The surface covered by this nanobody ran from a loop of the target, a DUF7718 domain-containing protein, across a partly hydrophobic helical face to neighbouring strands bearing charged side chains.

Target sequence: MKIVEYVTPLGIDGRRRTRHVRIGSKIIEFVVQYEIKINNEWYPIVRYDTSHGFAHKDRLSYKGDVIKEELPFNDLNLALTFAEKDLKDNWQKYKEHFLKEVIKYD

Starting nanobody: QVQLQESGGGLVQPGGSLRLSCAASGFSLNELMVSWVRQAPGEGREWVSSIILNTDEKYYADSVKGRFTIARDNVKNTLYLLMDSLKSDDTAVYYCARASVDPDGSGSWGQGTQVTVSS

Predicted complex (target, then binder):
């Protein structure tokens, strides 16, 4: 059983945190999270994790609300690939959307 | 808006074949990933197959490997599931589905097409 953790910068004030657990080549659980730093605090914006057999995508608001989406696949190697690619390709859209909420509520 | 519509289901004998279609609109099948999922009566959803659209990589659940083939036609913006050697356990409503890659969107599911395998 291997645990892998790493952080990838996404822009000046953001990062993608990845943790996965595997047996051989098979992923058995993971978390992939995009978060940004505002006023010296980190805020999670998008999190993929592997609860209950299907991978989930959580979108988190500045107020802490969570919108959950079940992904339509449960091959966890595939889900991890999807999660990392979505955040690599789309982090700017997620950041822009989140920051509009911060302005709206502050 | 993203829309997915399945077709091609029906009644078939064990050992038979069917081809399901999923017509997509509101997005290109060149976007990240599209999947087939099925649900038998009284059971949870079961993932069947996925295709990663920009690499053409194809994935199958163990229960369907060697019998089912996922394919696409980018000109028609249509995803297919070719089902061979059908068994009674394959009886289900089959959906095509797409995970969200937009910050304010949700995943998209079709209305489903019924596949019934019985003698």

Residues are numbered sequentially along each chain, not by an antibody scheme. The binder's framework and all three CDR loops gathered around target P72, F73, L78 and F82, while CDR3 also reached K57, R59 and E69 on the strands and K93, Y94 and H97 on a helix. All structures and outcomes here are computed predictions, with no measurements behind them. Each mutant was built from, and compared with, the best design so far, called the baseline.

## Mutant 1: positions 101 and 106

Changing V to L at position 101 and S to R at position 106 left a large predicted advantage with the baseline. In CDR3, V101 had rested against target F82 and D86, while S106 grazed R59 and E69. The mutant could not be placed reliably, and neither change could be singled out.

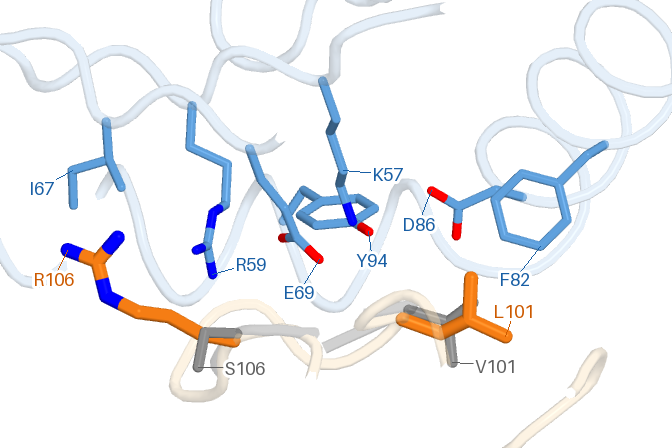
V to L at 101 and S to R at 106 near target F82, D86, R59 and E69, with old side chains gray, new ones orange and target residues blue. Each close-up shows one of several predicted models, with close polar atoms joined by dashes; the discussion ignores those that don't recur across predictions.

## Mutant 2: positions 106 and 107

With S to R at position 106 and G to V at position 107, the mutant was predicted to be the stronger binder. V107 kept the backbone hydrogen bond to target E69 and added packing against E69 and P72. R106 also met E69, though close to the target's like-charged R59. The added packing may have outweighed that repulsion and a lost bond from binder S100 to E69. Both changes entered the baseline.

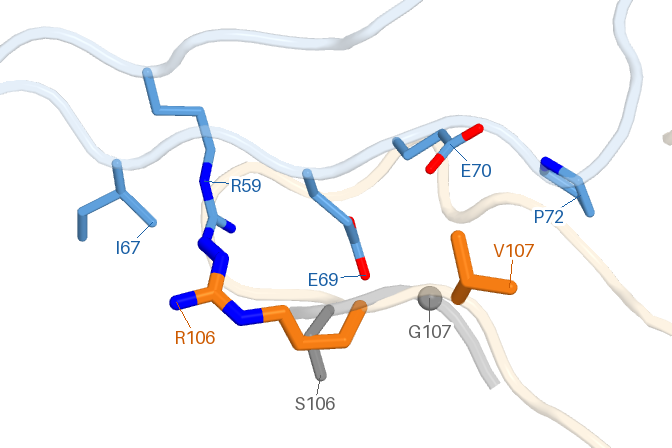
S to R at 106 and G to V at 107 beside target R59, E69 and P72.

## Mutant 3: position 101

On its own, V to L at position 101 performed far worse than the baseline in the prediction. Valine had contacted target F82, D86 and N90, with its backbone bonded to Y94. Leucine gave no dependable pose, suggesting that the longer side chain fitted poorly.

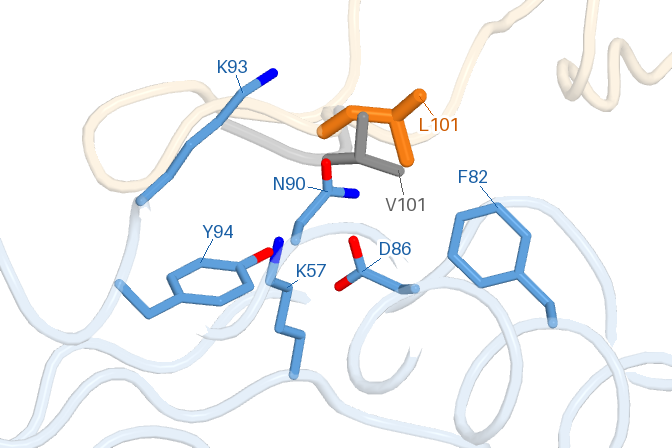
V to L at 101 among target F82, D86, N90 and Y94.

## Mutant 4: position 107

After a change of V to I at position 107, predicted binding deteriorated sharply. Valine had lain against target E69 and P72. No convincing complex emerged with isoleucine, perhaps because there was no room for another carbon.

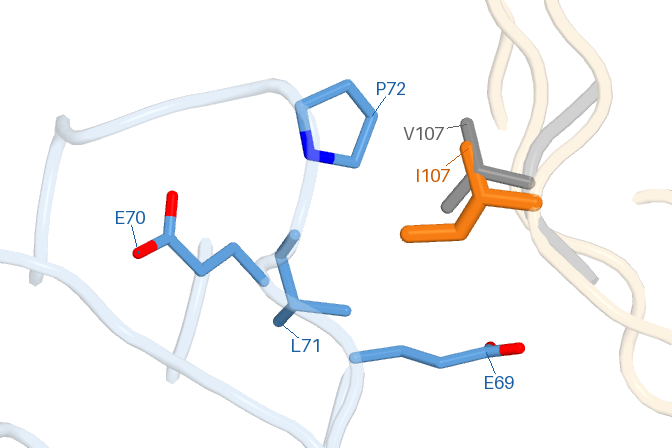
V to I at 107 near target E69 and P72.

## Mutant 5: position 105

Changing G to D at position 105 gave the baseline a wide computed advantage. The glycine backbone had bonded to target R59. Aspartate might have attracted that arginine, yet the mutant's placement was uncertain; the loop may need a conformation that glycine adopts more easily.

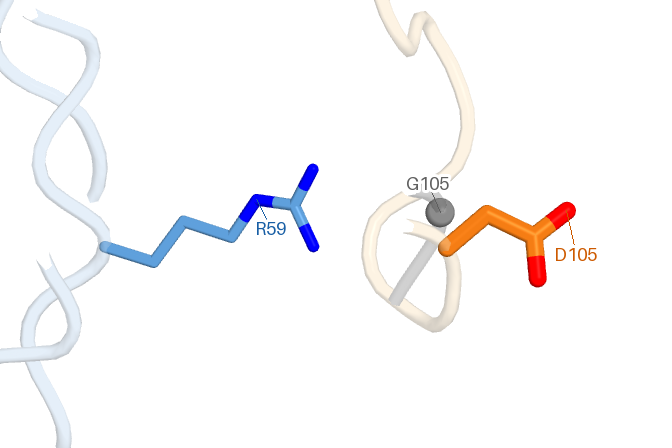
G to D at 105 beside target R59.

## Mutant 6: position 33

M to V at position 33 yielded a stronger predicted binder than the baseline. This CDR1 residue touched target F73, L78 and F82 both before and after. Binder S35 gained packing and a hydrogen bond to the backbone of target P72, and binder W47 reached N74, although W109 lost P72. Compact valine possibly let its neighbours settle closer. The change was carried forward.

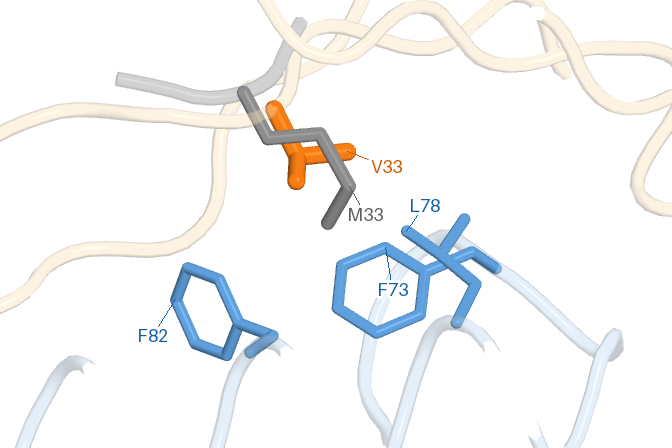
M to V at 33 against target F73, L78 and F82.

## Mutant 7: positions 104 to 106

Together, D to S at position 104, G to Q at position 105 and R to N at position 106 were predicted to perform far worse than the baseline. Q105 kept the backbone bond to target R59, and N106 replaced repulsion from R59 with a hydrogen bond. However, position 104 lost its packing against target H97, and binder D102 its salt bridge to K93. No single cause could be separated out.

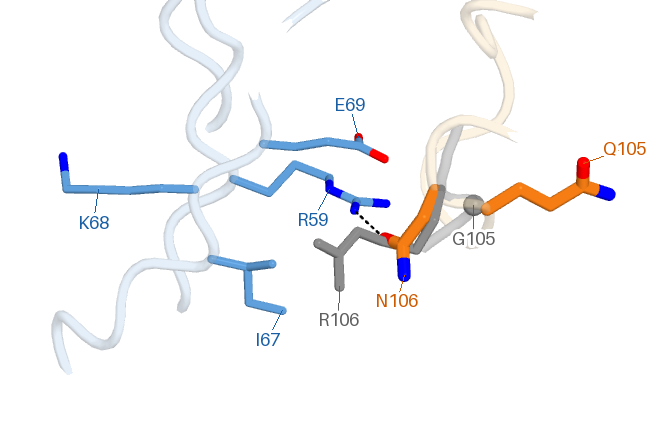
G to Q at 105 and R to N at 106 near target R59 and E69.

## Mutant 8: position 101

When V to L at position 101 was made in the updated baseline, modelled binding fell steeply. Leucine retained target F82 and D86 and added K85, but its backbone bond moved from Y94 to N90. Binder S100, D102 and P103 lost contacts with target K57, K93 and H97, respectively. The larger residue apparently displaced the surrounding loop.

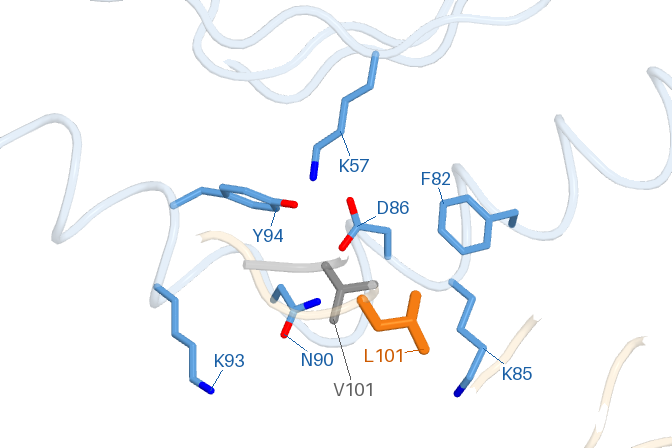
V to L at 101 among target F82, K85, D86, N90 and Y94.

## Mutant 9: position 50

With S to H at position 50, the predicted advantage lay heavily with the baseline. This CDR2 serine had only brushed target P72, F73 and L78. Histidine produced no trustworthy pose, so the gap was perhaps too small for a ring.

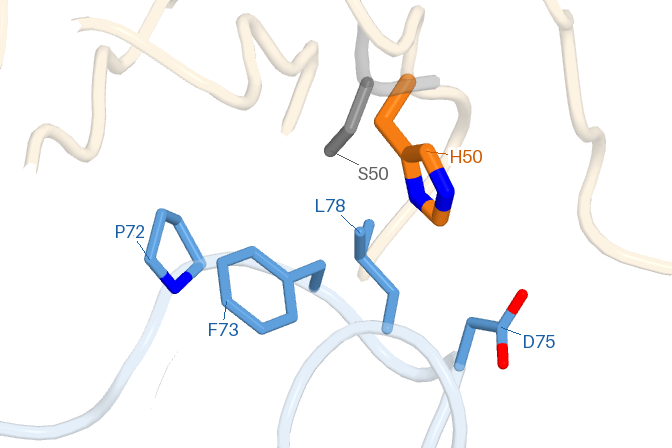
S to H at 50 near target P72, F73 and L78.

## Mutant 10: positions 100, 101 and 107

S to P at position 100, V to L at position 101 and V to T at position 107 made a weaker predicted binder. Proline lost the backbone bond to target K57, and L101 lost D86 while bonding to N90 instead of Y94. The salt bridge from binder D102 also disappeared. A new hydrogen bond from T107 to target E69 seemingly could not compensate.

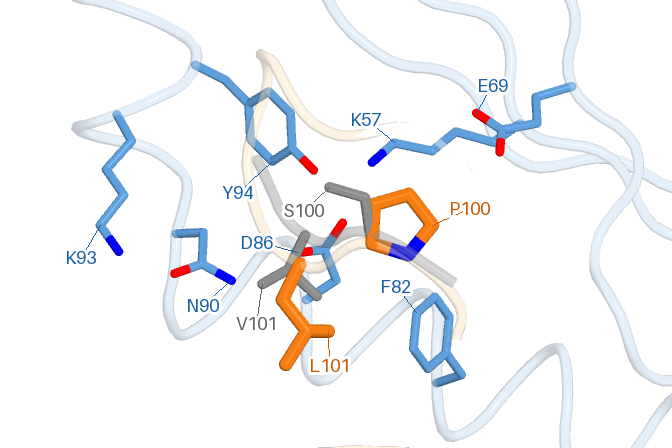
S to P at 100 and V to L at 101 near target K57, F82 and N90.

## Mutant 11: position 102

D to Y at position 102 performed far worse than the baseline, as computed. A salt bridge with target K93 became simple packing against that lysine. Losing the charge need not have been the cause, since a bulky ring may itself suit this stretch of CDR3 poorly.

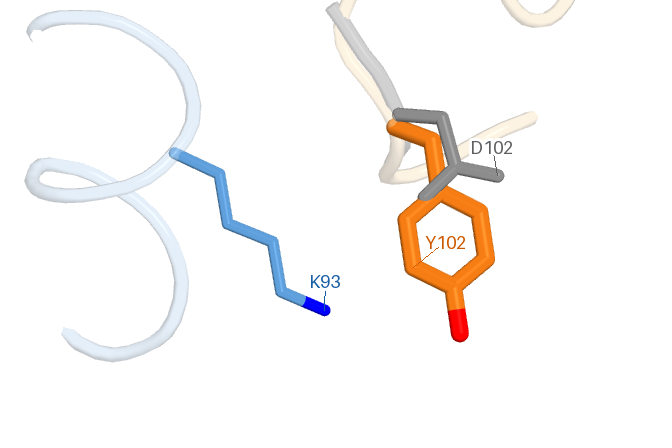
D to Y at 102 beside target K93.

## Mutant 12: position 59

With Y to L at position 59, expected binding deteriorated. Both CDR2 side chains lay against target D75 and L78, so the contacts did not explain the difference.

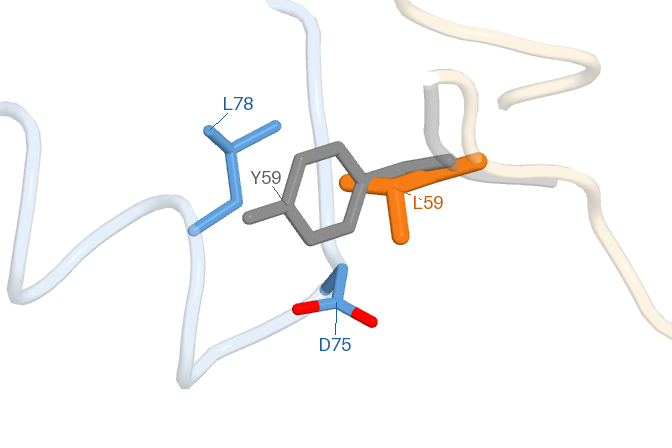
Y to L at 59 against target D75 and L78.

## Mutant 13: positions 103 and 107

Changing P to Y at position 103 and V to K at position 107 left the baseline far ahead in predicted binding. Proline had nestled against target K93, Y94 and H97, and valine against E69 and P72. The mutant had no well-defined placement; either larger residue could have disturbed the fit.

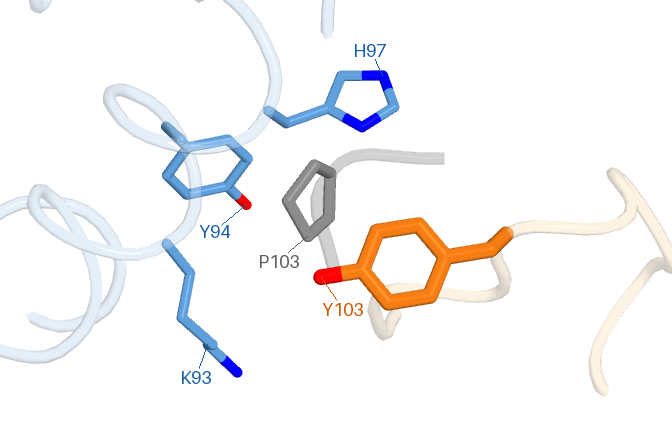
P to Y at 103 near target K93, Y94 and H97, with the mutant laid onto the baseline's pose.

## Mutant 14: positions 32, 59 and 104

The mutant with L to F at position 32, Y to G at position 59 and D to E at position 104 was predicted to be the weaker binder. Position 32 made no lasting contact either way, and E104 added a hydrogen bond to target H97. Glycine gave up most of the contact with target D75 and L78, and binder V33 also lost L78, which may have outweighed the gains.

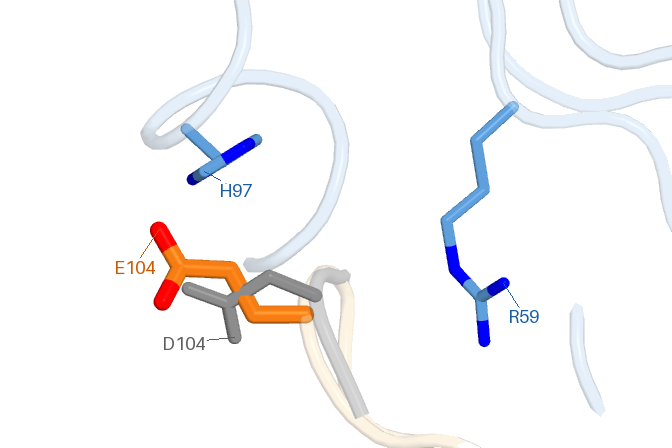
D to E at 104 near target R59 and H97.

## Mutant 15: position 107

V to T at position 107 was predicted to perform about on par with the baseline. Threonine, similar to valine in shape, kept the contact with target P72 and the backbone bond to E69, while trading packing against E69 for another hydrogen bond. The exchange appeared even, and valine stayed.

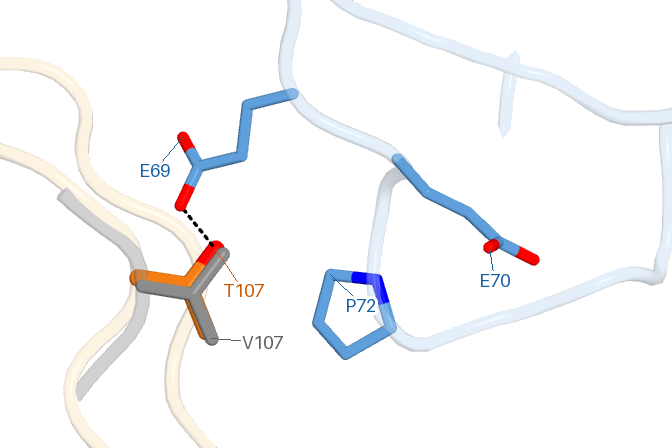
V to T at 107 beside target E69 and P72.

## Mutant 16: positions 32, 100 and 102

With L to N at position 32, S to D at position 100 and D to G at position 102, predicted binding improved. N32 had no stable partner, and D100 lost the backbone bond to target K57. G102 gave up the K93 salt bridge but made backbone hydrogen bonds to target K57, D86 and Y94. Binder V101 lost its bond to Y94, while W109 regained P72. Glycine may have let the loop approach more closely, though no mutant isolated it. All three changes were kept.

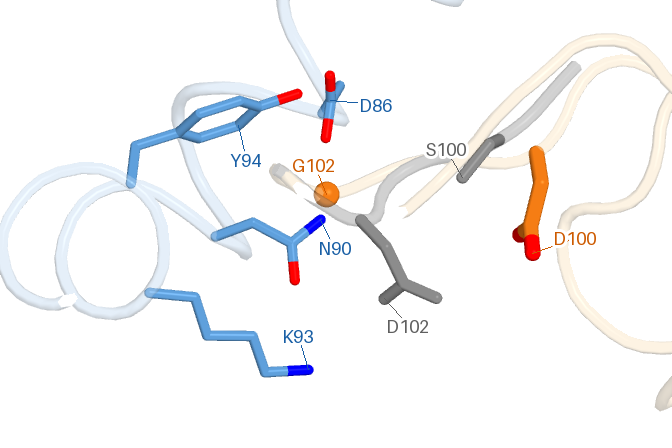
S to D at 100 and D to G at 102 near target D86, K93 and Y94.

## What the target favored

Mutant 16 was the best design overall, predicted to bind far better than the start. It carried N32, V33, D100, G102, R106 and V107.

Final nanobody: QVQLQESGGGLVQPGGSLRLSCAASGFSLNENVVSWVRQAPGEGREWVSSIILNTDEKYYADSVKGRFTIARDNVKNTLYLLMDSLKSDDTAVYYCARADVGPDGRVSWGQGTQVTVSS

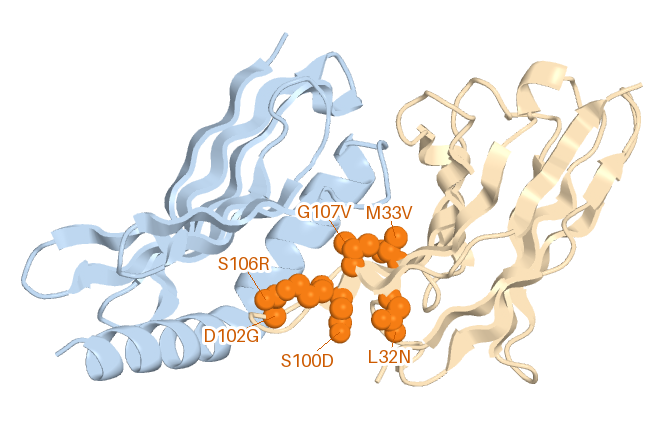
The final complex, with the target pale blue, the binder pale orange and side chains that differ from the start as orange spheres.

The predictions favored hydrophobic cover over target P72, F73, L78 and F82, supplied by a compact valine at binder position 33 together with V37, W47, I52, A97, A99 and W109. Nearby, they preferred tyrosine to leucine at 59 and a small serine to histidine at 50.

In CDR3, they favored modest side chains and backbone hydrogen bonds: V101 against target F82 and D86, G102 bonded to K57, D86 and Y94, P103 against the helix, and G105 bonded to R59. Position 107 suited a short branched residue, valine or threonine, beside target E69 and P72. The changes to avoid in this loop were mainly those adding bulk: leucine at 101, tyrosine at 102, aspartate at 105 and isoleucine at 107.